# Tuning a nanobody against prefoldin subunit beta

The surface this nanobody covers is formed by helical stretches near the two ends of the target chain, where methionine and leucine lie among charged and polar side chains. The target is prefoldin subunit beta from DPANN group archaea.

Target sequence: MSEKLAQLQMIEQNLQQLLSQKQQFNGIMVEIDSALEELGKTEDAYKIVGNVMVKVSKPELSKELGEKKERTEIRIKSIEKQEDKLKEKAEALRAEVMEDMNKKEQKKK

Starting nanobody: QVQLQESGGGLVQAGGSLRLSCAVSGILVRNNAMYWYRQAPGKQRELVAIINPRGNTDYADSAKGRFTISRDNTKNTVYLQMDNLKPEDTAVYYCNAVRRKVRYWGQGTQVTVSS

The two are predicted to dock like this:
């Protein structure tokens, strides 16, 4: 086994972890968007604090959800940038592995 | 359209053998690097074997000496011969190709190795 093949395996595993994290944050985005939409349809707002439903200021909750949405979007964009970098590294490393495999004129023992 | 379809999985006793097949359409296996990956329950997908366009092969350490990747350019099919199977080889096995930065996967075939 070559060191480059082991590196490729690590990059592939890191990509799988990033995809999982992105899926988690996308789920959070769906929940926030749903909450903001429902909040726009009602005059009263509630949130759950320690298993208790508490009435809260609608404008304050809407602002809180909007800020959470913004932070979550930043996290998703950061993950996407990391994905792009790792995909480029994986592509380059695959090319090196293929070149090394072609240079091995010697047969295995 | 590029399509990859794995077959040949099943239940086998430890020490046994299986031969997986990957039928390929939309690209030629003779012109593209072809890969086998596997994913065990609760684990990340890992590379198992590579065959490049010239027919040279390479293997992950866990597969060396027990697994052999090969191809039939006439049938446009890639194979994974798995010998001396162990319970830790239990996984879904995926055929994979990468062409012009696009990764193509099959649906996977289940291999289960019992003790």
């Amino acid at each position: 086994m070559s060191e480059k093949l082991a590196q490729l395996q690590m990059i592939e595993q890191n990509l799988q972890q990033l995809l999982s994290q992105k899926q988690q944050f996308n789920g959070i985005m769906v929940e926030i968007d749903s909450a903001l939409e429902e909040l726009g349809k009602t005059e009263d707002a509630y949130k759950i604090v320690g298993n208790v439903m508490v009435k809260v200021s609608k404008p304050e909750l809407s602002k809180e959800l909007g800020e959470k949405k913004e932070r979550t979007e930043i996290r998703i964009k950061s993950i996407e940038k990391q994905e792009d970098k790792l995909k480029e590294k994986a592509e380059a490393l695959r090319a090196e592995v293929m070149e090394d495999m072609n240079k091995k004129e010697q047969k295995k023992k | 359209q590029v399509q990859l379809q794995e077959s040949g999985g099943g239940l086998v006793q430890a020490g046994g053998s299986l031969r997986l097949s990957c039928a390929v359409s939309g690209i030629l296996v003779r012109n593209n690097a072809m890969y086998w990956y596997r994913q065990a329950p609760g684990k990340q997908r890992e590379l198992v074997a590579i065959i490049n366009p010239r027919g040279n092969t390479d293997y992950a350490d866990s597969a060396k000496g027990r697994f052999t990747i090969s191809r039939d350019n006439t049938k446009n099919t890639v194979y994974l011969q798995m010998d001396n199977l162990k319970p830790e080889d239990t996984a879904v096995y995926y055929c994979n190709a990468v062409r012009r930065k696009v990764r193509y996967w099959g649906q996977g075939t289940q291999v289960t190795v019992s003790s």

However plausible they look, all structures and binding effects here are computed, not measured. Residues are numbered sequentially along each chain, not by an antibody scheme. Each candidate changes the working design, the best nanobody so far, and is compared with it.

## L28T and D58E

The first candidate changes L28 in CDR1 and D58 in CDR2, two of the nanobody's three binding loops. The starting design has no reliable placement on the target, so their original contacts are unknown.

The modelled interaction gets stronger, and both changes are kept. A pose emerges in which E58 rests against target L5 and M101 and forms a salt bridge with K104, while T28 makes no lasting contact. Glutamate's extra reach is a plausible explanation, though neither change is tested alone.

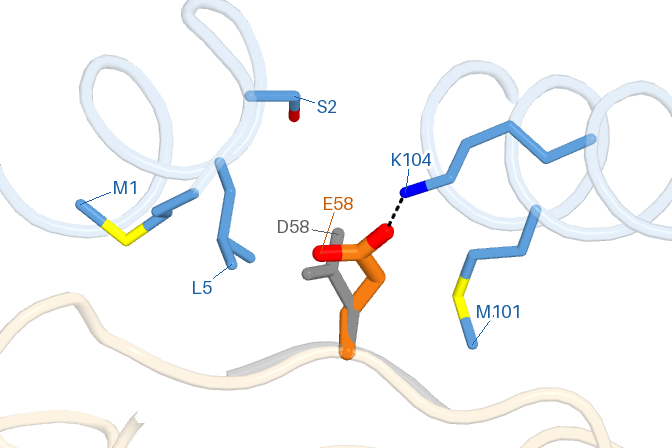
D58E near target L5, M101 and K104, with the old side chain gray, the new one orange and target residues blue. Each close-up shows one of several predicted models, with close polar atoms joined by dashes; a bond that most other predictions lack is treated as absent in the text.

## R54D and N56Q

In CDR2, R54 lies against target N102. Its neighbor N56 contacts target M101 and E105, and hydrogen-bonds to N102 and the M101 backbone.

With both replaced, the modelled interaction becomes far weaker, and the pair is dropped. No dependable pose remains. Reversing a charge while lengthening a well-placed amide may disrupt the loop's fit.

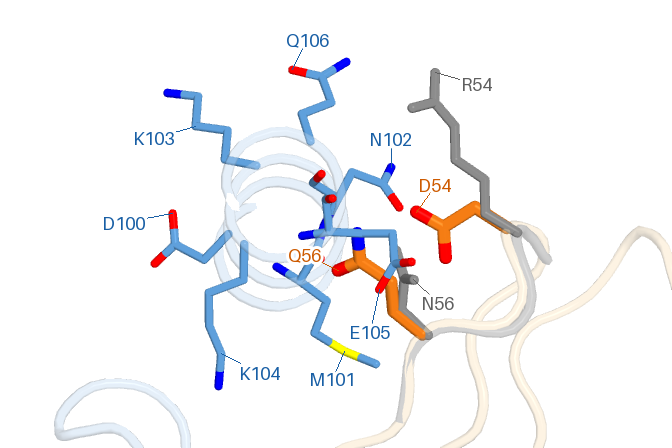
R54D and N56Q overlaid on the earlier pose, near target M101, N102 and E105.

## R54L and R103H

Leucine now replaces R54 beside target N102. Histidine replaces R103 in CDR3, which forms a salt bridge with target E12 but sits near the positive target R94.

The result is a much weaker modelled interaction, and neither change stays. The nanobody again lacks a reliable placement. Losing R54 is the common thread, although a second change accompanies it each time.

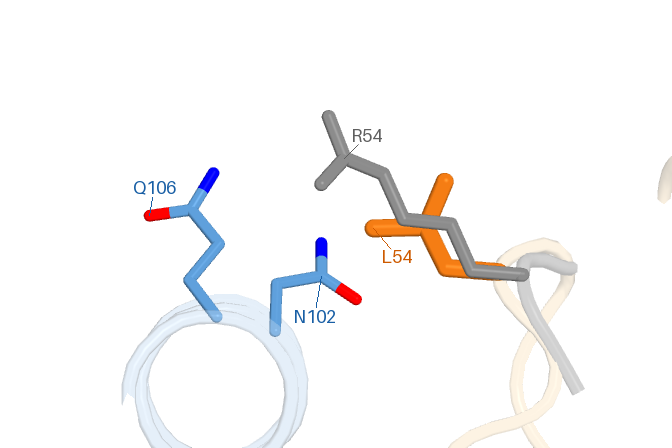
R54L overlaid on the earlier pose, near target N102 and Q106.

## R100G and R103Q

This candidate removes two CDR3 arginines: R100, which has no stable target contact, and R103, near target E12 and R94.

The modelled interaction strengthens, and both changes enter the working design. Q103 hydrogen-bonds to target E12, and G100 grazes target E91 and R94. Three binder residues lose contacts: Y37 its hydrogen bond to E12, I50 its packing with M98, and K101 its packing with E91. Less bulk and positive charge near target R94 may outweigh those losses.

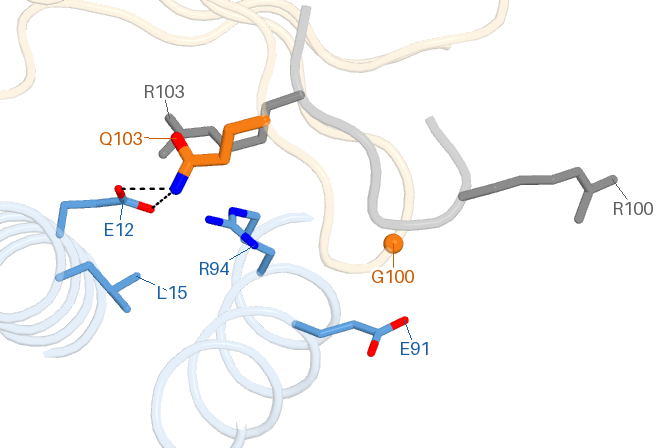
R100G and R103Q with target E12, L15, E91 and R94.

## I50F and T57S

Both CDR2 positions meet target M101: I50 sits against it, while T57 only brushes it.

These changes weaken the modelled interaction greatly and are discarded. No convincing pose is found. Phenylalanine may be too bulky for the space isoleucine fills, but serine's share is unknown.

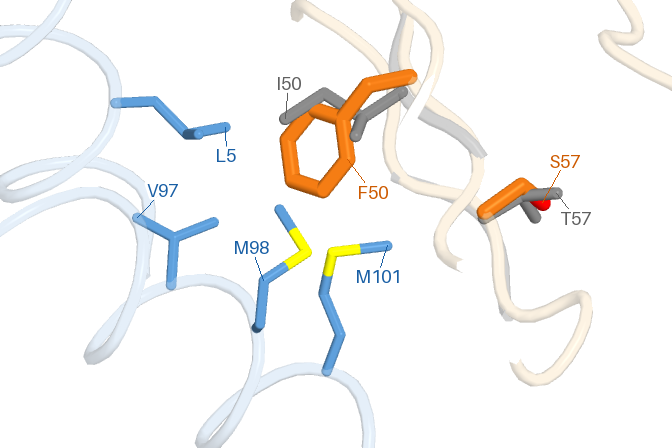
I50F and T57S overlaid on the earlier pose, near target L5, V97, M98 and M101.

## N52D

N52 in CDR2 nestles against target M98 and M101 and hydrogen-bonds to N102. Aspartate has nearly the same shape but a negative charge.

The modelled interaction gets stronger, so D52 is carried forward. It keeps both methionine contacts, and binder Y35 now meets target R94. The hydrogen bond from position 52 disappears, as do those from binder N56 to target N102 and E105. The charge may help the nanobody settle differently, though the contacts do not establish why.

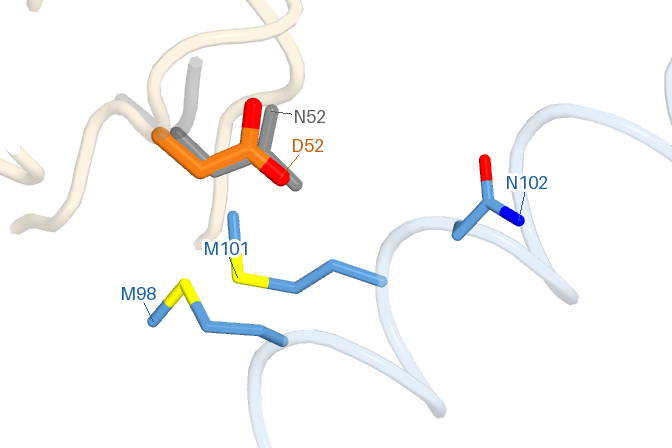
N52D beside target M98, M101 and N102.

## K101S

Serine shortens K101, a CDR3 residue that lies along target K87 and E88 and forms a salt bridge with the latter.

This weakens the modelled interaction, so lysine stays. S101 only skims target K87 and E91, and the lost reach and charge pairing probably explain the cost.

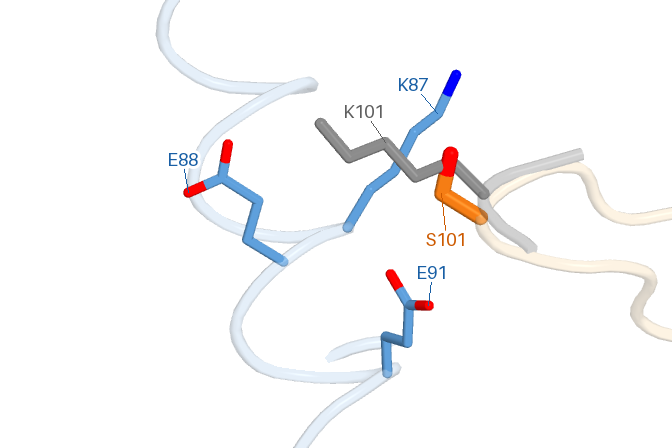
K101S with target K87, E88 and E91.

## T57N and V98T

Binder T57 lightly touches target M101, while V98 in CDR3 rests against target R94.

The modelled interaction comes out weaker, and the working design stands. Both new residues keep those contacts, but the binder's framework shifts. Y37 regains its hydrogen bond to target E12, the R45 backbone switches from target Q13 to Q9, and E46 and L47 lose packing with target Q9 and L5. A polar threonine may suit position 98 less well, though N57 could contribute.

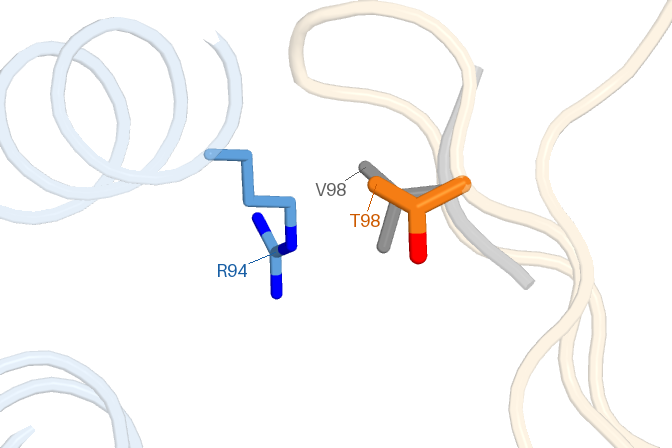
V98T beside target R94.

## E58M

Binder E58 now contacts target M1 and M101 and pairs with K104. Methionine offers a similarly long side chain without the charge.

The modelled interaction is far weaker, and glutamate is retained. M58 lies against target M1, L5 and M101, but the salt bridge is gone. Hydrophobic contact apparently cannot make up for that charge pair.

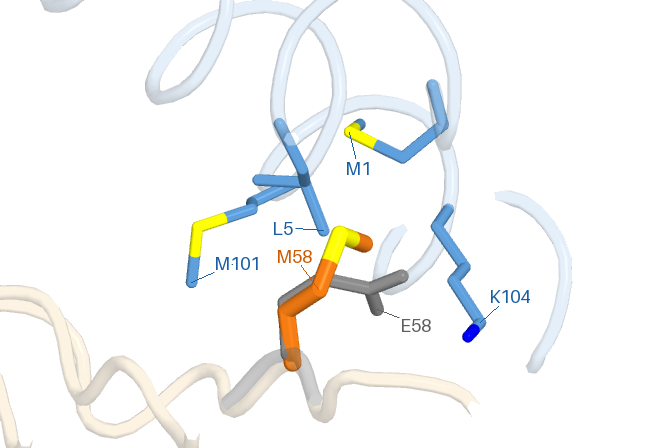
E58M among target M1, L5, M101 and K104.

## V98L

This change adds a carbon and moves the branch point of V98, the binder side chain against target R94.

A large weakening of the modelled interaction follows, so valine stays. The candidate has no trustworthy pose, which suggests that this spot has little room for a longer side chain.

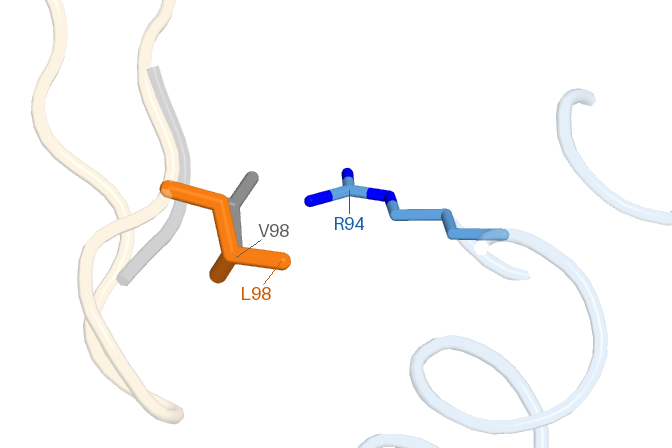
V98L with target R94.

## Y59L

Y59 in CDR2 makes only glancing contact with target L5.

With leucine there, the modelled interaction is essentially unchanged, and the working design keeps tyrosine. L59 touches target L5 just as lightly, so the aromatic ring seems to contribute little.

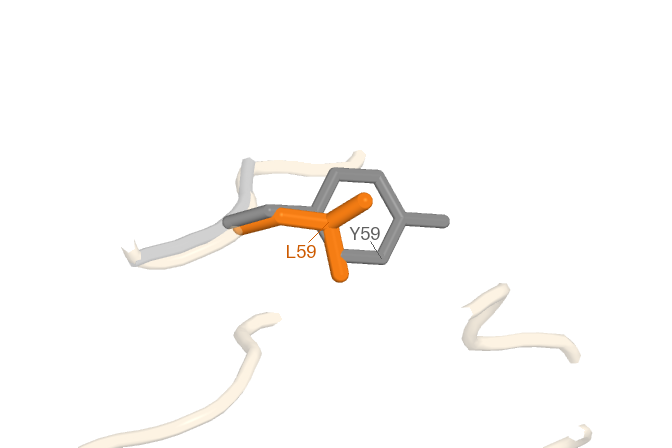
Y59L, with no target residue close enough to draw.

## D52N and G100S

Binder D52, against target M98 and M101, returns to asparagine. G100, which grazes target E91 and R94, becomes serine.

The modelled interaction weakens sharply, and both changes are set aside. N52 hydrogen-bonds to target N102 again, and binder N56 bonds to target N102, E105 and the M101 backbone. However, S100 has no steady contact, and binder Y35, R45 and E46 lose interactions with target R94, Q13 and Q9. The added hydrogen bonds may come at the expense of fit elsewhere.

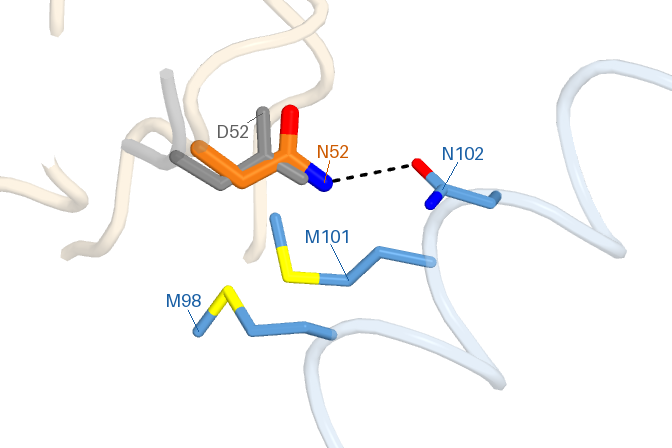
D52N with target M98, M101 and N102.

## R54T and Y59T

Threonines replace binder R54, which touches and hydrogen-bonds to target N102, and Y59, which brushes target L5.

The pair leaves the modelled interaction much weaker and is dropped. Neither threonine holds a target contact, although binder R45 gains one with target Q16. Because position 59 tolerates leucine, losing R54 is the likelier cause, though it is not isolated.

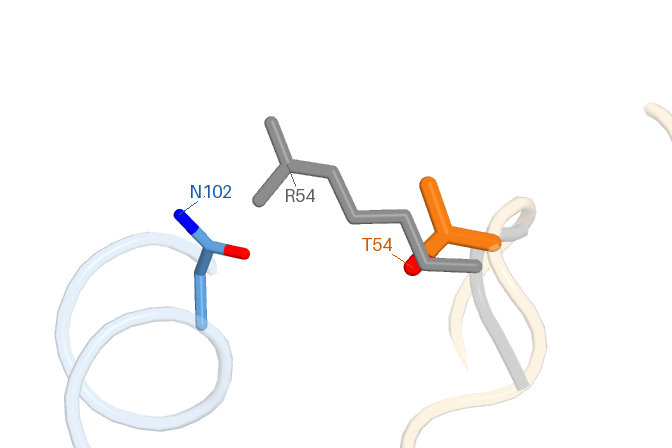
R54T near target N102.

## G100V

Here G100 alone changes, putting a branched side chain where CDR3 skims target E91 and R94.

The modelled interaction gets far weaker, so glycine remains. V100 finds no stable contact, and binder Y35 loses its packing with target R94, while binder Q44 gains a hydrogen bond to target Q13. The loop may need glycine's small size or backbone freedom.

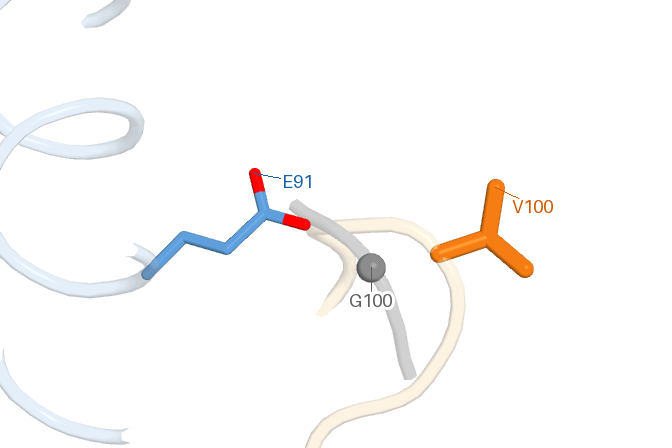
G100V near target E91.

## D52N and G100R

Two starting residues return, replacing D52 against target M98 and M101, and G100 near target E91 and R94.

Together they make the modelled interaction much weaker, and neither is kept. Binder N52 and N56 form the same hydrogen bonds as in the G100S candidate, but R100 has no lasting partner. Binder R45, L47 and K101 lose interactions with target Q13, L5 and K87. Once more, local bonding seems not to repay wider losses.

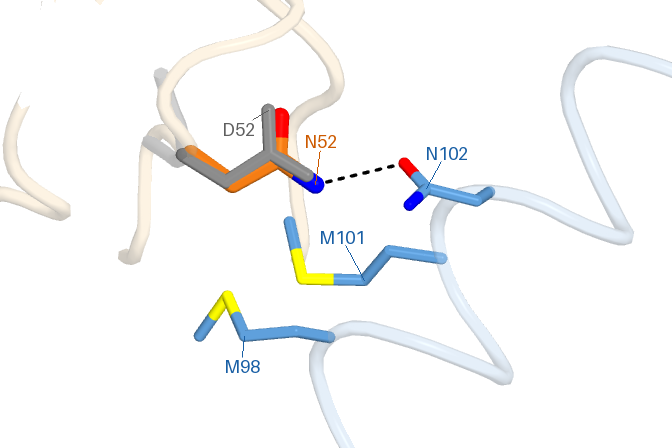
D52N alongside target M98, M101 and N102.

## Y35Q and D52Y

This candidate removes the ring of Y35 in CDR1, which leans on target R94, and adds one at D52, beside target M98 and M101.

The modelled interaction is greatly weakened, and the pair is rejected. The nanobody cannot be placed with confidence. Lost packing at position 35, crowding at position 52, or both could be responsible.

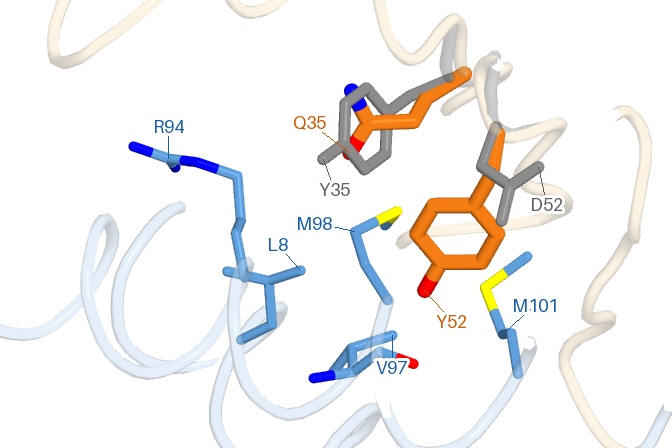
Y35Q and D52Y overlaid on the earlier pose, near target R94, M98 and M101.

## D52T

Threonine, neutral and branched, replaces binder D52 against target M98 and M101.

The modelled interaction becomes far weaker, so aspartate stays. T52 retains both contacts and binder N56 gains a hydrogen bond to the target M101 backbone, but binder R45 and E46 lose their interactions with target Q13 and Q9. As asparagine also trails aspartate, charge may matter here beyond simple packing.

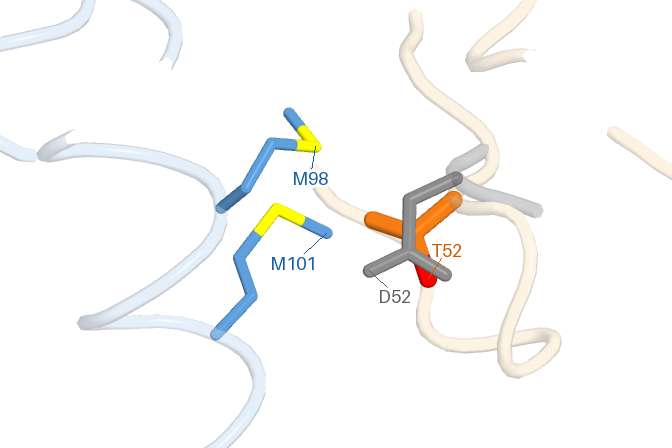
D52T beside target M98 and M101.

## Y35R and I50L

Arginine replaces binder Y35 against target R94, and leucine replaces I50 against target M101.

The outcome is a far weaker modelled interaction, and neither change is adopted. The nanobody takes a different pose, in which neither new residue holds a contact. Repulsion from target R94 and an altered shape beside M101 could each disfavor the earlier arrangement.

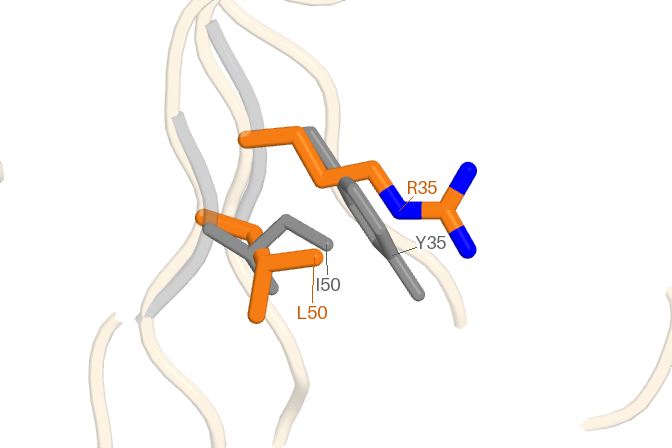
Y35R and I50L, with the old binder overlaid on the new pose and no target residue close enough to draw.

## The resulting design

The best design overall carries L28T, N52D, D58E, R100G and R103Q. Its modelled interaction is far stronger than that of the start, and its interface is predicted with moderate confidence.

Final nanobody: QVQLQESGGGLVQAGGSLRLSCAVSGITVRNNAMYWYRQAPGKQRELVAIIDPRGNTEYADSAKGRFTISRDNTKNTVYLQMDNLKPEDTAVYYCNAVRGKVQYWGQGTQVTVSS

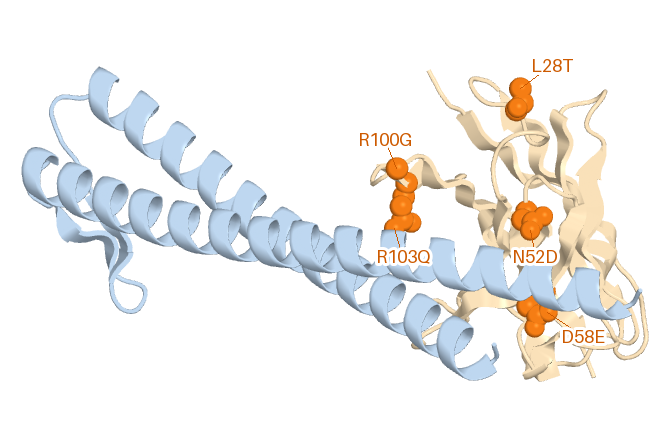
The final complex, with the target pale blue, the binder pale orange and side chains that differ from the start as orange spheres.

## What this target wants from a binder

The predictions favor a close fit over target M98 and M101, supplied by binder A33, I50, D52 and N56. Aspartate does best among the residues tried at position 52. Around this patch, they favor glutamate at binder position 58 to pair with target K104, lysine at 101 to pair with target E88, and probably arginine at 54 to reach target N102.

Near target R94, the favored binder has aromatic Y35, compact V98 and flexible G100, with neutral Q103 bonding to target E12. The framework contributes too: Y37 and W105 meet target E12, residues 44 to 47 run along target L5, Q9 and Q13, and D61 bonds to target S2.

The predictions disfavor removing either remaining salt bridge, enlarging binder positions 98 or 100, and, less certainly, placing aromatic rings at 50 or 52. They also give no reward for extra CDR2 hydrogen bonds when contacts elsewhere on these helices are lost.